User: The target is a bacterial NIPSNAP family protein: MQPCPPVVELRRYTLKPGRRDDLIALFEREFVETQEAAGMTLLGQFRDLDAPDRFVWMRGFPDMERRREALGAFYGGPVWKAHREAANDTMIDSDDVLLLRRVVLPPLYGEGQAASAARVGDRTASPPGPSGATLPMKGRESVITATVLYLAEPADADLKAWFEAEVRPAGDVLGVFETEAAANTFPALPVREGEHAFVWLARGAGPERLPAWLERRLVRPPEVMRLAPTPRSRLR

The starting design is a 75-residue minibinder: MTPFEAAQEKFRDPRRLRRFIRKLVEAKGQGGLSLDEILRMTPEEVFDILNETAPHKLSQKKQAAIRLFHELFRR

Folding the sequences together gives this model.
Amino acid sequence: MQPCPPVVELRRYTLKPGRRDDLIALFEREFVETQEAAGMTLLGQFRDLDAPDRFVWMRGFPDMERRREALGAFYGGPVWKAHREAANDTMIDSDDVLLLRRVVLPPLYGEGQAASAARVGDRTASPPGPSGATLPMKGRESVITATVLYLAEPADADLKAWFEAEVRPAGDVLGVFETEAAANTFPALPVREGEHAFVWLARGAGPERLPAWLERRLVRPPEVMRLAPTPRSRLR
Amino acid sequence: MTPFEAAQEKFRDPRRLRRFIRKLVEAKGQGGLSLDEILRMTPEEVFDILNETAPHKLSQKKQAAIRLFHELFRR
């Protein structure tokens, strides 16, 4: 399927101090193509700019049954087994996983006002021809903000309408997700349960304030993560 | 709050802890071990076995739950 599969994991690892780049290097050398060969889509890998020991990444699946099969194939496969010890040695906690479903909302802008502005900014930042001295850093300063709302009940039509009216027009929204309600099909890798998350990724800052009606629906403060893509991250 | 203190708060009902430990052991590929067999092992031995068969090592929270399980049900 096109840009984003229907089932997605947002995975947030806490790593041993100084080991984040060790894991990123291993991940990008060994785990990108091999996970994709097992039937996964590697959506993105990120450094958390506010937490130097946190690695955030996303993978996708066509559905929950294909998720079970793909995870079994990868974690039971020879590449994971060969590198499992090295990967785990970098980790303090790898259990913070949101199992999500893509939210299909009507397009507000087609290509999106923010997406077009970001592409235009890239083009206007590049000089027409390099003279050999210094080239502008096209898109290298891009920060993706991931926002997680923790709701008392699943996101309803009013919340989704608010998102389309107030959030999407103000930013370059890359994806919108909510908690997948189905049971975890691969229990050897835990996911957070008993929560109703509404999640989006966008370039630029998230909303500064939420309306009072939405604040009353939260069971805890929103999480906002400022994320820098790693070299092989698809989402940038 | 320490991971052990958090486990004590989460599992104030010991029956919930037993069910959690059962599910954890099964999820990590060790469903053939009974809870009595788990209790005859040290917590560290349990960690080694579960870490050997699972993709990732046990988190501090899960280690704390196993330690609490041993404290509440040991013989």

Where do they meet?

Advisor: Mostly at two target loops, around M91–D95 and P187–L189, beside the helix residues Y75, W80, R84 and N88 and the strand residue Y13. A binder loop sets P55 and H56 into this site. Around them, the binder's N51 and A54 backbones hydrogen-bond to target R84, its S59 and K62 engage target D95, and its A27 and K28 meet target P187 and A188. All structures and outcomes here are computed predictions, with nothing measured in a lab.

User: Taking the starting design as the reference, what does K57R do?

Advisor: Predicted affinity rises sharply. In the binder's loop, K57 only grazes target N88, whereas arginine rests against it and forms a salt bridge with target D89. These gains plausibly outweigh sitting near the target's positively charged K16. This mutant becomes the reference.

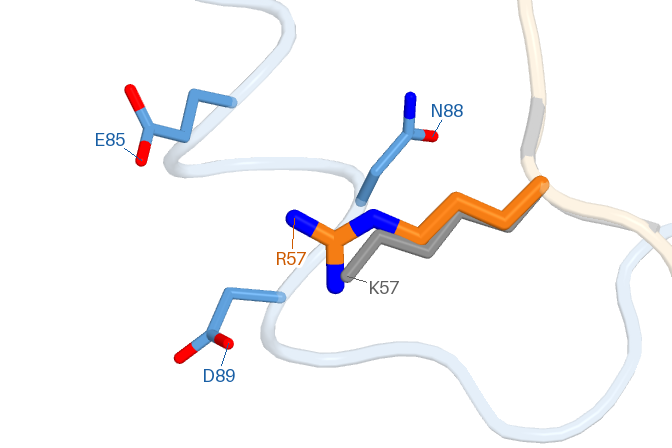
K57R near target E85, N88 and D89, with the old side chain gray, the new one orange and target residues blue. Throughout, dashed lines are the polar contacts of just the one model drawn; the text counts only contacts that most of the models share.

User: What about A54L on top of that?

Advisor: The modelled interface deteriorates badly. A54, in the same loop, hydrogen-bonds to target R84 through its backbone, and the leucine mutant cannot be placed reliably. There may be too little room for a larger side chain.

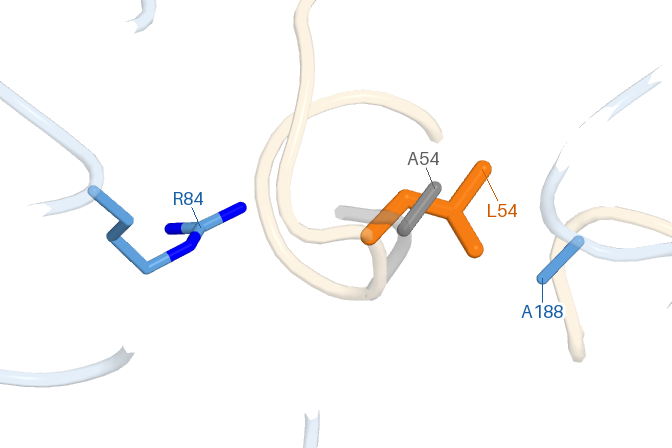
A54L overlaid on the reference pose, with target R84 and A188.

User: And H56I?

Advisor: It is expected to be a far weaker binder. H56 nestles among target W80, M91, S94 and L189 and hydrogen-bonds to N88. Isoleucine yields no dependable pose, perhaps because a branched chain fits poorly where a flat ring sat.

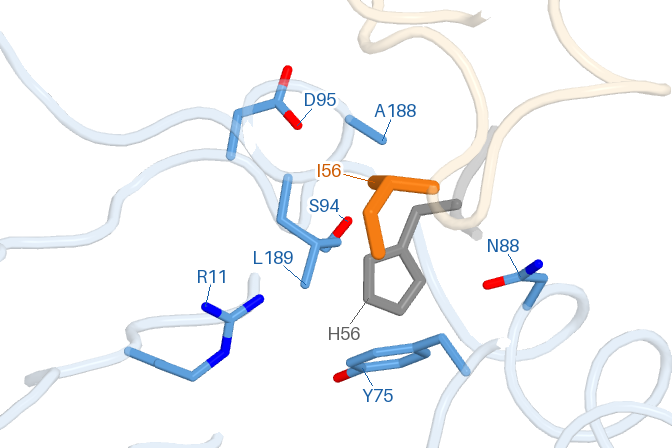
H56I overlaid on the reference pose, with target residues including Y75, N88, S94 and L189.

User: How does E52I fare?

Advisor: Predicted affinity falls steeply, and the binder's placement becomes uncertain. E52, in binder helix 4, only brushes target R84, so its contacts do not explain the loss.

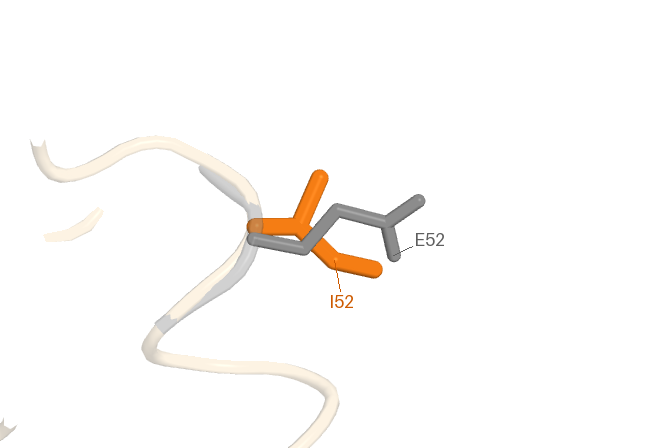
E52I overlaid on the reference pose, with no target residue close enough to draw.

User: What about E52P?

Advisor: This is also expected to bind far more weakly. The light touch on target R84 gives way to an unreliable pose. Proline may disturb helix 4, though that would not account for the isoleucine result.

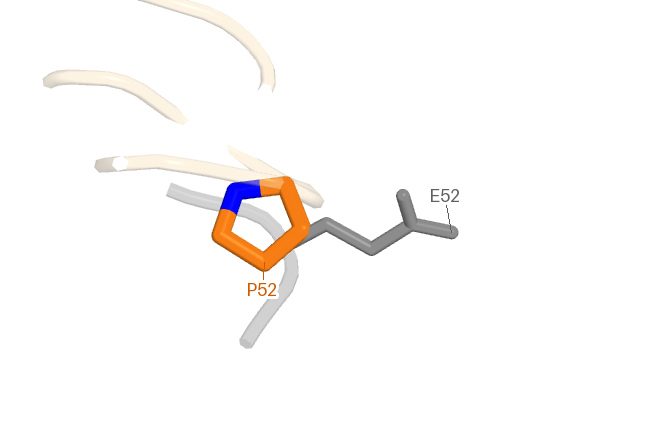
E52P overlaid on the reference pose, with no target residue in drawing range.

User: What happens with K28Y?

Advisor: The modelled interface deteriorates markedly. K28, in binder helix 2, donates a hydrogen bond to the backbone of target A188, which tyrosine hardly reaches. A rigid, uncharged ring may suit this spot less than a flexible, positive chain.

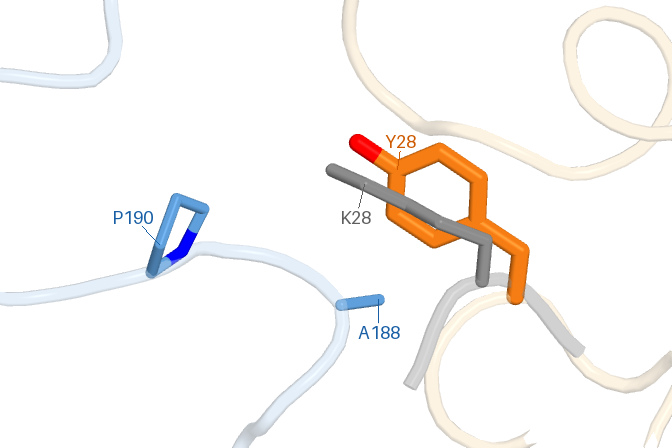
K28Y beside target A188 and P190.

User: And Q63K?

Advisor: Predicted affinity drops a long way. Q63, in binder helix 5, has no consistent target contact, and the lysine mutant has no trustworthy pose, so the contacts leave this unexplained.

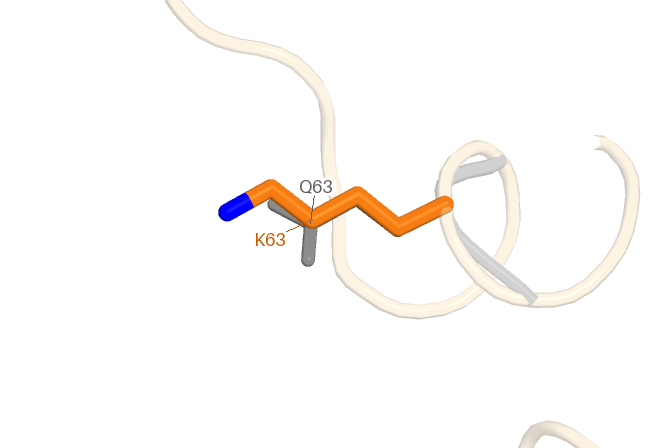
Q63K overlaid on the reference pose, with no target residue near enough to show.

User: What does P55Y do?

Advisor: It gives a much weaker predicted binder. P55 lies against target Y75, A188 and L189, with its backbone hydrogen-bonded to N88. With tyrosine, no clear binding mode emerges. Proline probably both shapes the loop and fits a space too tight for a large ring.

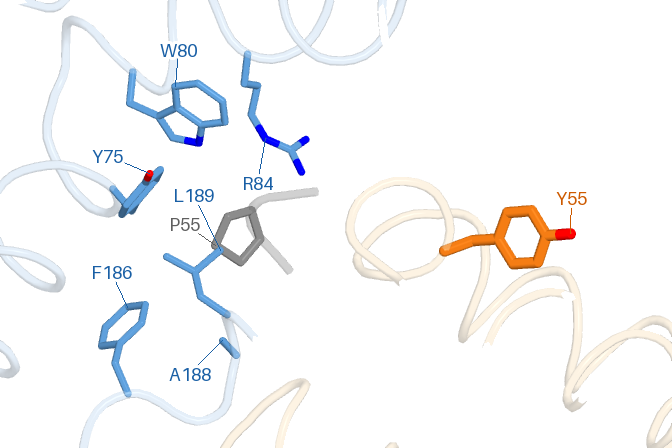
P55Y overlaid on the reference pose, with target residues including Y75, W80, A188 and L189.

User: How about S59V?

Advisor: The modelled interface deteriorates severely. The loop residue S59 hydrogen-bonds to target D95, while the valine mutant cannot be positioned with confidence. Valine has no hydroxyl to offer that carboxylate, a likely cause.

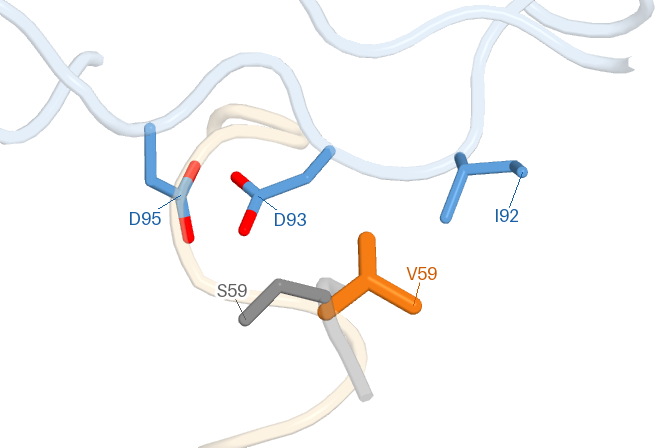
S59V overlaid on the reference pose, with target I92, D93 and D95.

User: Back at position 57, what about R57Q?

Advisor: Predicted affinity falls sharply, leaving no reliable pose. Arginine lies against target N88 and pairs with D89, and neutral glutamine cannot keep that salt bridge, though this need not be the cause. The reference still carries only K57R.

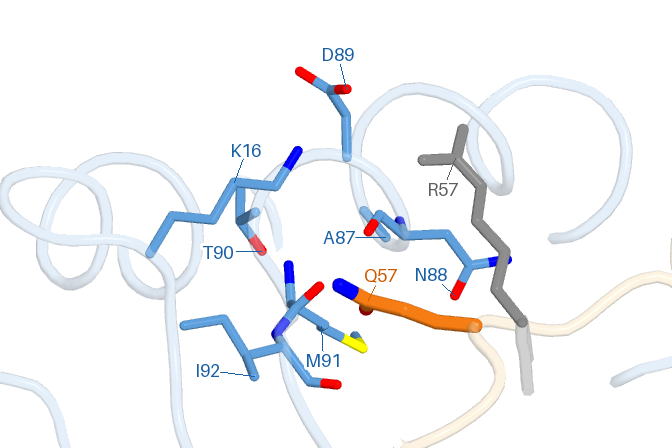
R57Q overlaid on the reference pose, with target residues including K16, N88 and D89.

User: And A27F?

Advisor: It is expected to be a much weaker binder. The methyl group of A27, in helix 2, rests on target P187. Phenylalanine leaves the placement in doubt, possibly because it is too bulky for so close an approach.

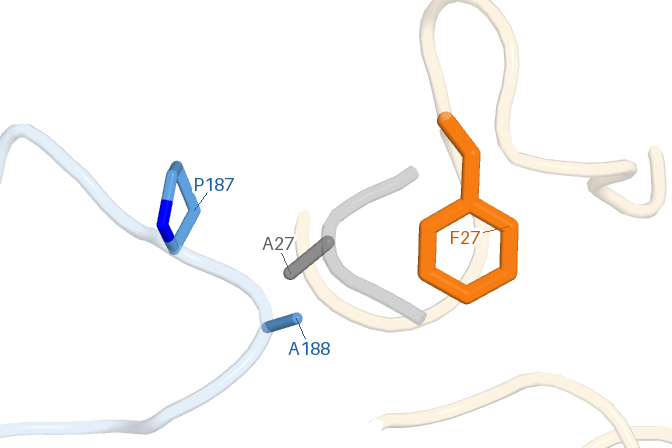
A27F overlaid on the reference pose, with target P187 and A188.

User: What about A27V?

Advisor: Predicted affinity falls, though less steeply. Valine still sits against target P187, as alanine does. The trend across the three residues suggests that added bulk is costly here, and alanine stays.

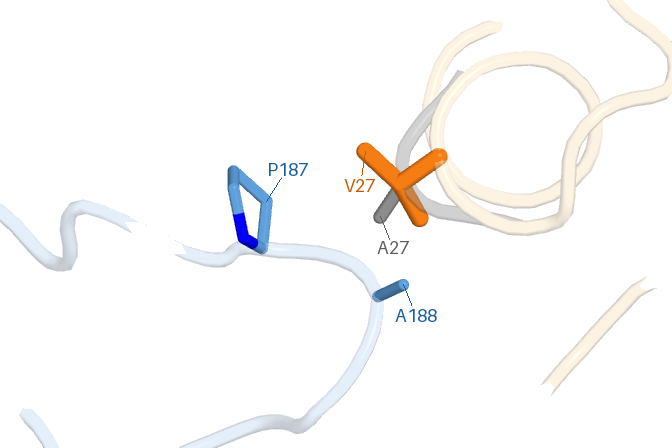
A27V beside target P187 and A188.

User: How does H56T fare?

Advisor: The modelled interface deteriorates greatly. In place of histidine's packing and its hydrogen bond to target N88, there is no convincing pose. Threonine is polar but, like isoleucine, branched and ringless, so polarity alone seems insufficient.

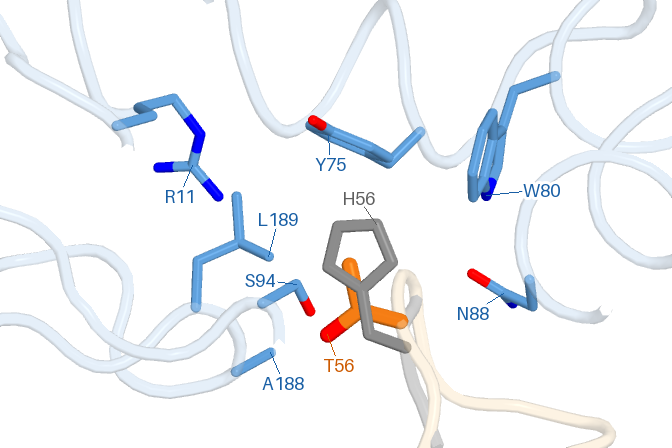
H56T among target residues including Y75, W80, N88 and L189.

User: What does R57N do?

Advisor: Predicted affinity rises, making this mutant the reference. Asparagine stays against target N88, giving up both the D89 salt bridge and the like-charge encounter with target K16. The binder's P55 backbone also gains a hydrogen bond to target R84. The salt bridge thus looks dispensable. Since glutamine is also neutral yet does poorly, asparagine's shorter reach or backbone preferences may be what suits the loop.

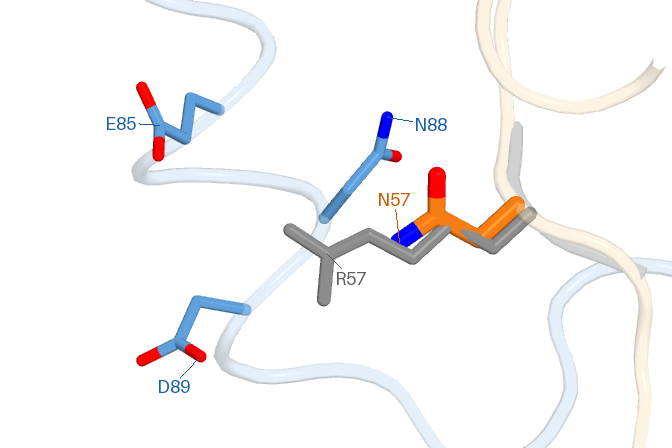
R57N near target E85, N88 and D89.

User: With N57 in place, what about K28R?

Advisor: It is expected to be a stronger binder, and it becomes the reference. Arginine loses lysine's hydrogen bond and only skims target A188, but binder A27 gains a backbone-to-backbone hydrogen bond with A188, and binder P55 now meets target W80. The benefit appears indirect. Tyrosine loses the same lysine bond, so that loss alone cannot explain K28Y.

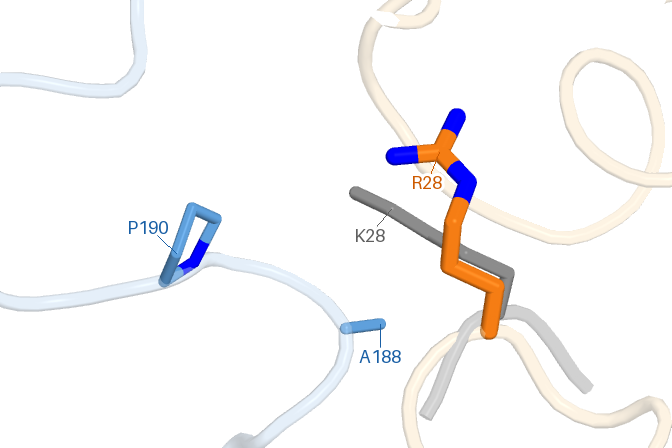
K28R beside target A188 and P190.

User: And H56F?

Advisor: Predicted affinity is essentially unchanged, so the reference keeps histidine. In this reference, H56 hydrogen-bonds to target Y13 and N88. Phenylalanine loses those bonds, keeps the contacts with target W80, M91, S94 and L189, and leans on Y13 and Y75. Binder N57 gains a backbone hydrogen bond to target N88, while P55 loses touch with target A188. Set beside isoleucine and threonine, this suggests that the aromatic ring matters most.

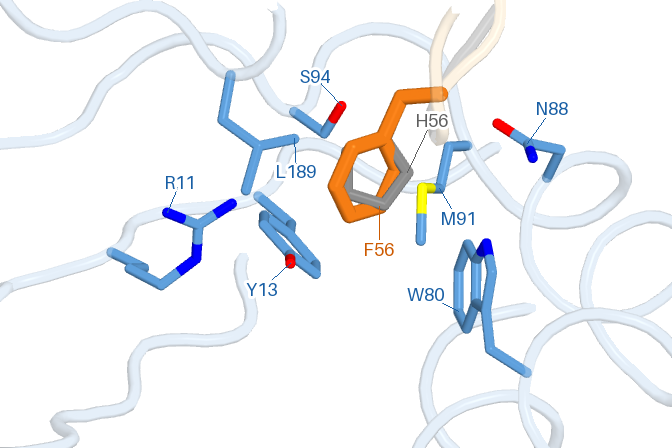
H56F among target residues including Y13, W80, N88, M91 and L189.

User: What happens with A54Q?

Advisor: The modelled interface deteriorates heavily. Alanine's backbone bond to target R84 disappears, glutamine finds no lasting contact, and the binder shifts. Binder A27 loses target P187 and A188, and P55 loses target W80. As with leucine, size is a plausible cause.

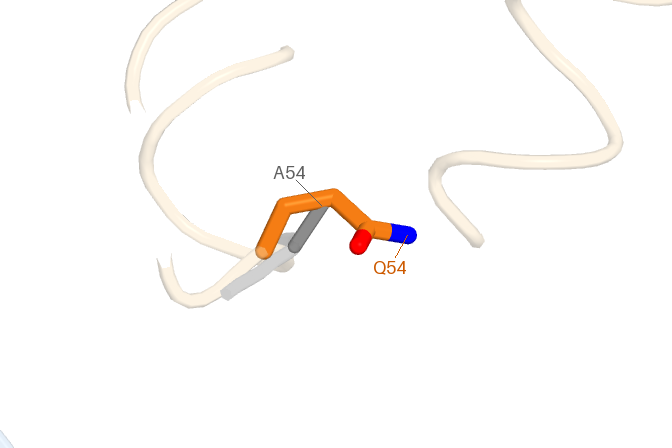
A54Q with the reference binder overlaid on the new pose, and no target residue close enough to draw.

User: Which design comes out best overall?

Advisor: The one carrying K28R+K57N relative to the start. It is expected to be a far stronger binder than the starting design, and its interface is predicted with confidence.

Its sequence is: MTPFEAAQEKFRDPRRLRRFIRKLVEARGQGGLSLDEILRMTPEEVFDILNETAPHNLSQKKQAAIRLFHELFRR

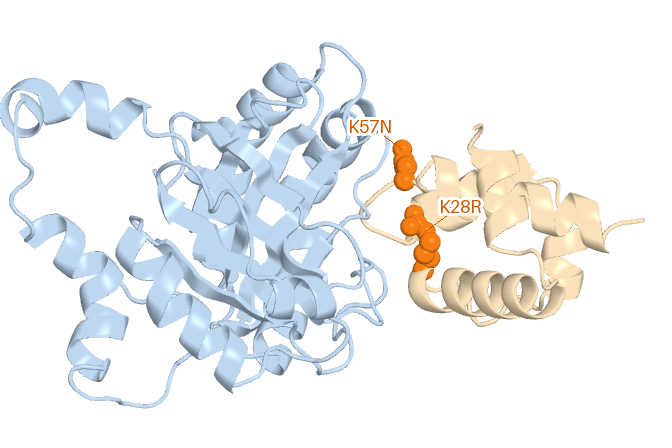
The whole final complex, with the target pale blue, the binder pale orange and the K28R+K57N side chains as orange spheres.

User: What does this target want from a binder?

Advisor: The predictions favor a closely fitted binder loop. Proline at 55 lies against target Y75, W80, A188 and L189, and a flat ring at 56, histidine or phenylalanine, sits among target Y13, W80, M91 and L189. The backbones of binder 51, 54 and 55 hold target R84, and asparagine is the best residue tried at 57, beside target N88.

On one flank, they favor alanine at binder 27 against target P187 and A188, with a flexible positive residue, preferably arginine, at 28. On the other, binder S59 and K62 offer target D95 a hydroxyl and a positive charge, and binder Q60 touches target I92, although positions 60 and 62 are untested.

The predictions argue against added bulk at binder 27 or 54, tyrosine at 28 or 55, isoleucine or threonine at 56, glutamine at 57 and valine at 59. They also favor keeping E52 and Q63, showing that a residue with little target contact is not necessarily free to change.